# Designing a minibinder for a Pseudomonas ACT domain-containing protein

The target is an ACT domain-containing protein from Pseudomonas: MPMLEAVPALPRRADVWNASNALVTVRYRIQAQAQPALMCQVLNLFALQYLIPGQINMVRHGDDLHIEVDVDAVSAHRAEVIGEKMRNLIDVDTVALETLTSALPIEQPAARAMA

The starting binder is: QNEREERWNFSNPYEFAEFAFEALLEEADEEDAREEGEELKKVFRRMFADDEEMMAKLQEAWKEFEEKLAQ

Predicted starting complex, target first:
């Protein structure tokens, strides 16, 4: 209670570092139960952050649903916050995040190595 | 072998949403389908706020959804 009056104006020190704010491409790998509402809930988490996923792959195997979502130009911190919110969805079993883009100006070795 | 596996690849979230509208029609509870459909519409309104052509496509998909749900 006592700290809210000042906190919104002073973010954590890590948030002001250039490296911590670097934009990356993140792949979310979501294992979930196949429910119609799940798709809306996942999409809404990105919409609330004004993010438009670049690609969505979905595989259904019986009652199991695997969703992969690629999002460009997002900070690693913001991506983790969204991932944590996904894990709180009732029908979601696991969420794994993978950063696909290096912050250095080097060719992306994994992105094109093989499809 | 996973030949009974179903796979979809969506190049944009609109294609994903059209699929979601169609899946909602398979729910046995009409109230849940309608409520989730309203939420999906809000999500796309937020996502495509500046894209009038995409919003027009969403309105058409929404109208088809409501029409089928009323049957």
């Amino acid at each position: 209670m006592p700290m809210l009056e000042a906190v919104p104006a002073l973010p954590r020190r890590a948030d002001v570092w250039n490296a911590s704010n670097a934009l990356v491409t993140v792949r979310y790998r979501i294992q979930a139960q196949a429910q119609p509402a799940l798709m809306c809930q996942v999409l809404n988490l990105f919409a609330l952050q004004y993010l438009i996923p670049g690609q969505i792959n979905m595989v259904r195997h019986g009652d199991d649903l695997h969703i992969e979502v690629d999002v460009d130009a997002v900070s690693a911190h913001r991506a983790e916050v969204i991932g944590e919110k996904m894990r709180n969805l009732i029908d979601v079993d696991t969420v794994a995040l993978e950063t696909l883009t290096s912050a250095l100006p080097i060719e992306q070795p994994a992105a094109r190595a093989m499809a | 072998q996973n030949e009974r596996e179903e796979r979809w690849n969506f190049s944009n979230p609109y294609e994903f949403a059209e699929f979601a509208f169609e899946a909602l029609l398979e729910e046995a509870d009409e109230e849940d389908a309608r409520e989730e459909g309203e939420e999906l519409k809000k999500v796309f309104r937020r996502m495509f706020a500046d894209d009038e052509e995409m919003m027009a496509k969403l309105q058409e998909a929404w109208k088809e959804f409501e029409e089928k749900l009323a049957q």

All structures and effects described here are computed predictions, unverified by experiment.

## Variant 1

Mutating the binder's Phe16 to Leu, Leu24 to Phe, Ala28 to Leu and Val43 to Ile makes the modelled interaction much stronger. Leu16, in the first helix, keeps target Leu43 and trades Ile56 for Met39. The other three side chains grow: Phe24 settles on target Pro36 and Cys40, Leu28 reaches Pro36, and Ile43 adds Cys40. Binder Glu27 also gains a salt bridge to target Arg60.

Better coverage of this nonpolar patch probably helps, though no single mutation can be credited. This variant becomes the template, the design on which further mutations are made.

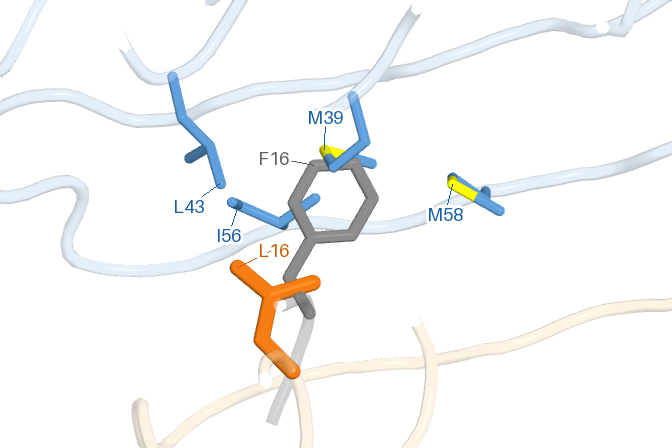
Phe16 to Leu beside target Met39, Leu43, Ile56 and Met58, with the old side chain gray, the new one orange and target residues blue. In every panel, a dashed line is a polar contact in that particular model; the text goes by what most predictions agree on, which may be fewer bonds.

## Variant 2

With Glu3 to Gln, Ser11 to Phe and Leu28 to Gln, the design is expected to be a much weaker binder. No reliable bound arrangement emerges. Of these loop residues, only Leu28 rests firmly on the target in the template, at Pro36, which polar glutamine may suit poorly. The template stays.

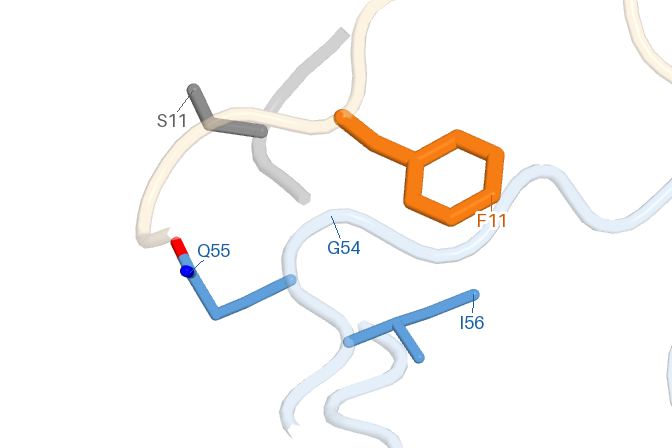
Ser11 to Phe near target Gly54, Gln55 and Ile56, with the variant overlaid on the template's pose.

## Variant 3

Asn9 to Ser strengthens the modelled interaction. This residue lies in the binder strand that pairs with a target strand, and serine keeps asparagine's hydrogen bonds to target Gln55 and Asn57. Binder Phe10 gains a backbone hydrogen bond to Gln55, suggesting that the shorter side chain lets the strands fit together better. Ser9 is carried forward.

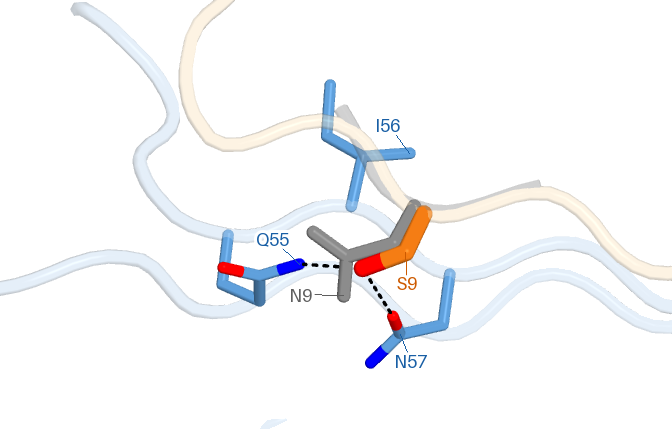
Asn9 to Ser beside target Gln55, Ile56 and Asn57.

## Variant 4

Arg4 to Tyr, Arg7 to Lys, Asn12 to Glu and Phe44 to His leave the modelled interaction much weaker. Positions 4 and 12 are marginal to the interface, and Lys7 still lies against target Val59. The clearest loss is in the second helix, where Phe44 rests on target Leu43 but the more polar histidine finds no steady partner. None is kept.

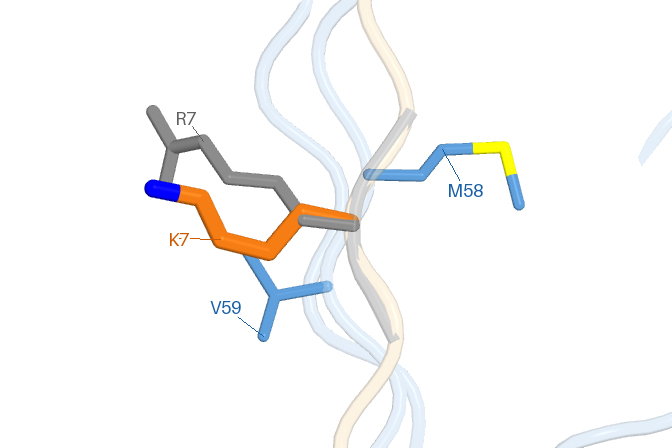
Arg7 to Lys beside target Met58 and Val59.

## Variant 5

Combining Arg7 to Glu, Phe19 to Gln and Glu27 to Gln gives what is expected to be a much weaker binder. Its placement is uncertain, so only the old contacts offer clues. Phe19 covers target Met39 and Met58, a greasy surface ill suited to an amide, and neutral Gln27 cannot form a salt bridge with target Arg60. The template is unchanged.

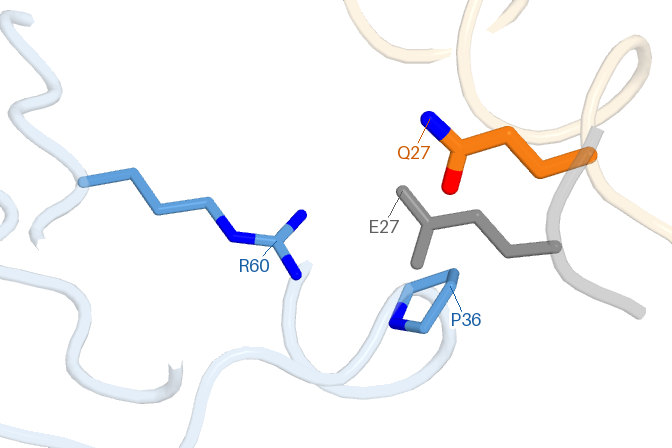
Glu27 to Gln near target Pro36 and Arg60, with the variant superimposed on the template's pose.

## Variant 6

After Glu6 to Ala, Phe19 to Ile and Leu40 to Val, the modelled interaction gets much weaker. Again, no dependable complex is predicted. Glu6 bonds to target Arg60 through its backbone, which alanine could also do. The likelier cost is lost bulk where Phe19 meets the target methionines and Leu40 meets target Cys40. These mutations are dropped.

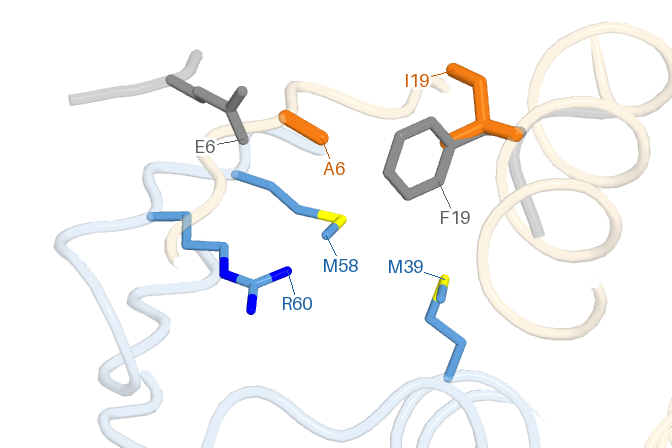
Glu6 to Ala and Phe19 to Ile near target Met39, Met58 and Arg60, with the variant overlaid on the template's pose.

## Variant 7

Met54 to Phe alone makes the modelled interaction much weaker. Neither side chain, in the binder's third helix, touches the target steadily, so the contacts do not explain this. The rigid ring might disturb the binder's own fold. Met54 stays.

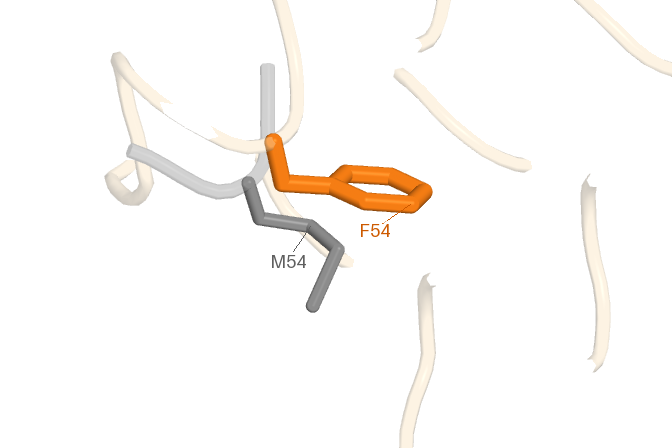
Met54 to Phe, with no target residue close enough to draw.

## Variant 8

Leu16 to Ile, Leu28 to Ile and Glu36 to Arg yield a much weaker predicted binder. Ile16 loses target Met39, Ile28 loses Pro36, and binder Ile43 slips off Cys40, while Arg36 still meets target Ala37. Isoleucine branches closer to the backbone than leucine, so it may fail to reach the same surfaces despite being equally greasy. The variant is set aside.

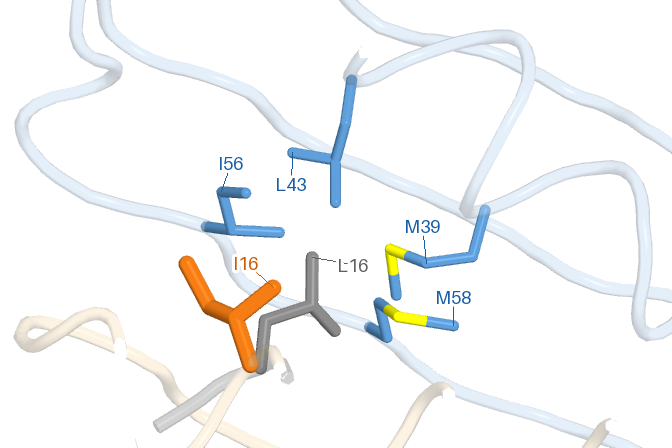
Leu16 to Ile beside target Met39, Leu43, Ile56 and Met58.

## Variant 9

Trp8 to Tyr, Ala20 to Leu and Glu36 to Leu make the modelled interaction stronger. Tyr8 keeps its backbone bond and packing with target Met58 but gives up Arg60. Leu20 presents a larger side chain to target Met39, and Leu36 adds Pro36 to its contact with Ala37. Although binder Phe24 and Glu27 leave Pro36, the added nonpolar surface plausibly compensates. This is the new template.

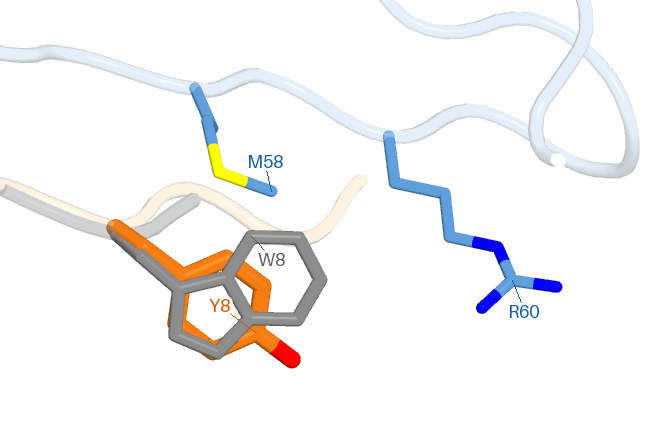
Trp8 to Tyr beside target Met58 and Arg60.

## Variant 10

The design with Phe10 to Ile, Phe19 to Tyr and Leu28 to Gln is expected to bind much more weakly. Ile10 keeps the strand's backbone bonds, but its side chain loses target Ile56. Tyr19 still covers target Met58, whereas Gln28 lets go of Pro36. Strand pairing alone therefore seems insufficient. The template is retained.

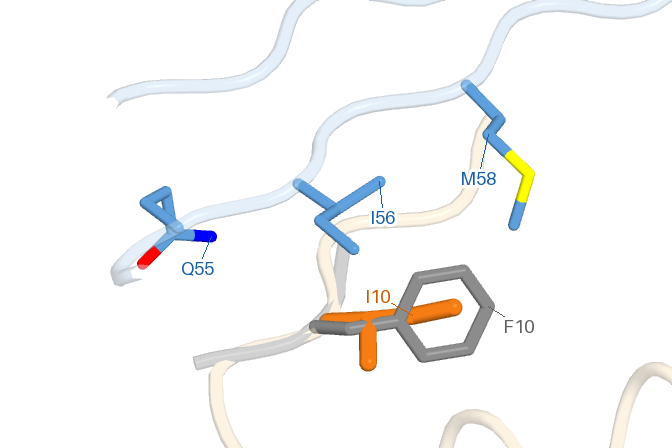
Phe10 to Ile beside target Gln55, Ile56 and Met58.

## Variant 11

Leu20 to Lys greatly weakens the modelled interaction. Lysine abandons target Met39, and the losses spread: binder Phe10 loses its bond to target Gln55, Phe24 shifts from Cys40 to Pro36, and Phe44 leaves Leu43. A charge at this nonpolar site probably unsettles the whole interface. Leu20 stays.

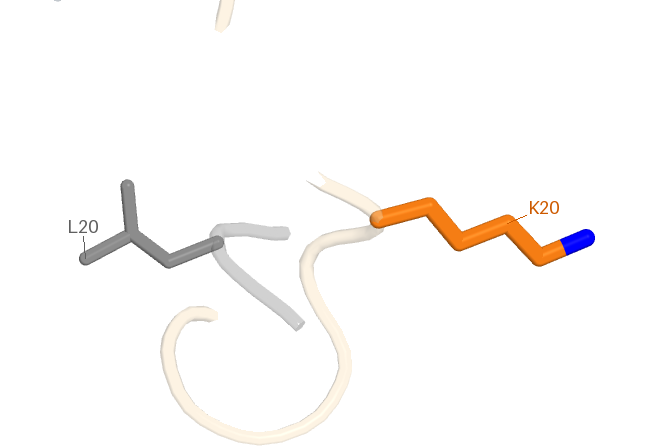
Leu20 to Lys, with the template overlaid on the new pose and no target residue close enough to draw.

## Variant 12

With Phe10 to Ile, Pro13 to Phe and Ile43 to Val, the modelled interaction gets much weaker. Phe13 makes new contacts with target Ile52 and Pro53. However, Ile10 no longer packs against target Ile56 or Met58, and both Val43 and binder Phe24 lose Cys40. Gains at the edge apparently cannot offset losses at the centre, and none of these is kept.

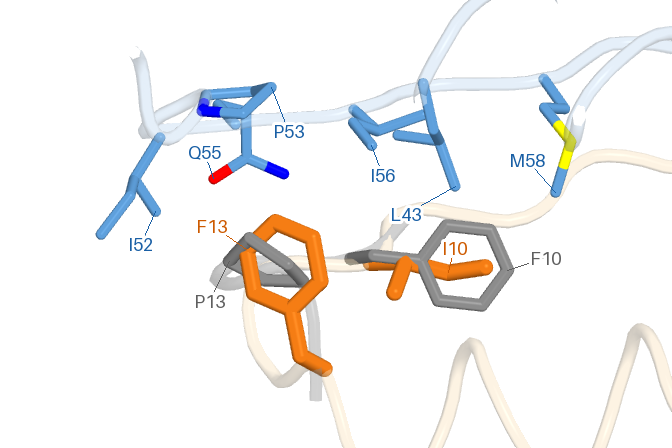
Phe10 to Ile and Pro13 to Phe among target Leu43, Ile52, Pro53, Gln55, Ile56 and Met58.

## Variant 13

A much weaker binder is expected from Glu6 to Gly, Glu27 to Ser and Ile43 to Val. Gly6 keeps the backbone bond to target Arg60, but Ser27 loses the salt bridge to it. Val43 stays on the target helix, while other contacts rearrange and binder Phe19 leaves Met58. The missing charge and glycine's flexibility may both contribute. The template stands.

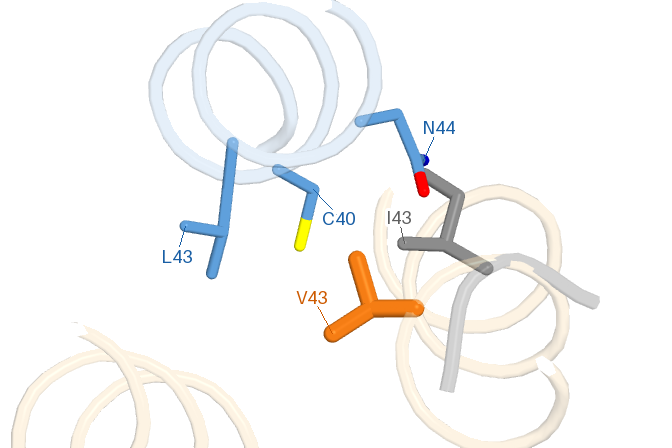
Ile43 to Val beside target Cys40, Leu43 and Asn44, with the template overlaid on the new pose.

## Variant 14

Arg7 to Thr, Leu20 to Trp and Phe44 to Tyr make the modelled interaction much weaker. Thr7 and Tyr44 keep target Val59 and Leu43 respectively, and Trp20 adds Met58 to Met39, yet binder Phe24 loses Cys40. The contacts explain little, though tryptophan may be too bulky here. The variant is discarded.

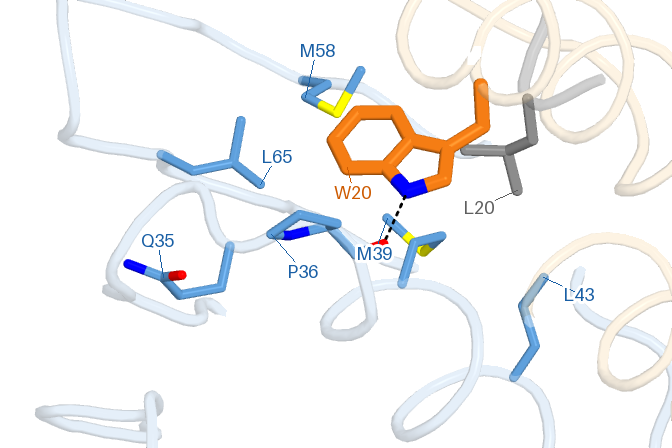
Leu20 to Trp among target Gln35, Pro36, Met39, Leu43, Met58 and Leu65.

## Variant 15

Ala23 to Met, Arg46 to Thr and Phe48 to Tyr produce what is expected to be a stronger binder. Met23 reaches from the first helix to target Pro36, where alanine makes no steady contact. Thr46 keeps target Ala47 and Tyr50 but loses Leu48, and Tyr48 stays on Ile52. The new nonpolar contact is a plausible, though unisolated, cause. All three enter the template.

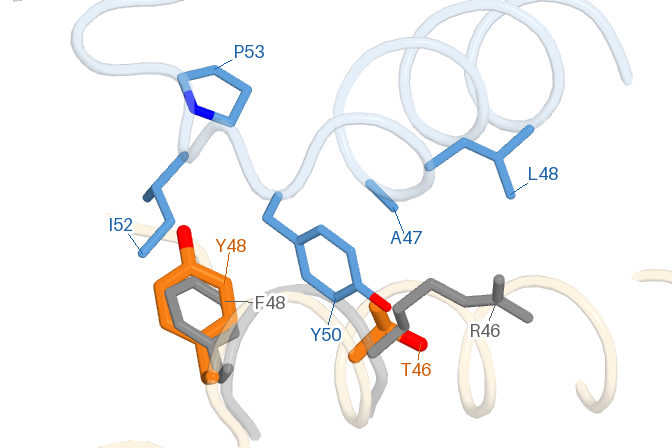
Arg46 to Thr and Phe48 to Tyr beside target Ala47, Leu48, Tyr50, Ile52 and Pro53.

## Variant 16

Following Glu3 to Lys, Leu20 to Ala, Phe24 to Gln and Leu36 to Lys, the modelled interaction is much weaker. Position 3 remains peripheral. Ala20 loses target Met39, Gln24 only grazes Cys40, and Lys36 gives up firm contact with Pro36 and Ala37. Stripping this nonpolar cover probably accounts for the decline. The template is kept.

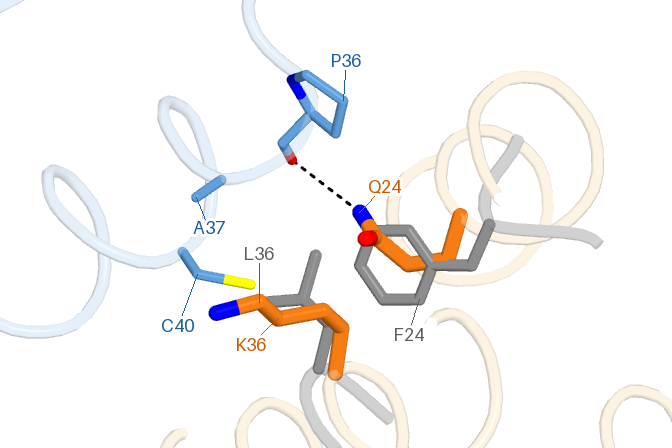
Leu36 to Lys and Phe24 to Gln beside target Pro36, Ala37 and Cys40.

## What this target wants

Variant 15 is the best design, and is expected to be a much stronger binder than the starting one: QNEREERYSFSNPYELAEFLFEMFLEELDEEDARELGEELKKIFRTMYADDEEMMAKLQEAWKEFEEKLAQ

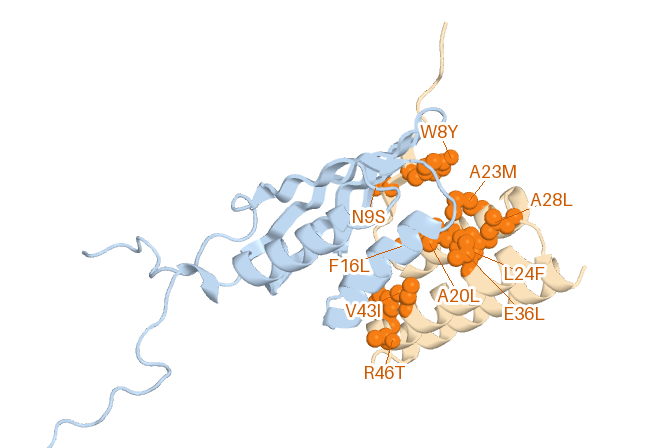
The final complex, with the target pale blue, the binder pale orange and side chains that differ from the start as orange spheres.

The predictions favor a binder strand paired through the backbones of Glu6, Tyr8 and Phe10 with target Arg60, Met58 and Ile56. Along it, they favor a small hydrogen-bonding residue at position 9, facing target Gln55 and Asn57. They also favor phenylalanine at 10 and 19 against target Met58, and an acid at 27 for Arg60.

Beside the strand, they favor close nonpolar cover. Binder Met23, Leu28 and Leu36 surround target Pro36, and Leu20 meets Met39. Binder Phe24, Leu40 and Ile43 cover target Cys40, while Leu16, Phe44 and Met47 rest on Leu43.

The clearest things to avoid, each tested alone, are lysine at binder position 20 and phenylalanine at 54. Combined mutations also argue, less directly, against polar residues on the nonpolar face, isoleucine at 10, 16 or 28, and tryptophan at 20.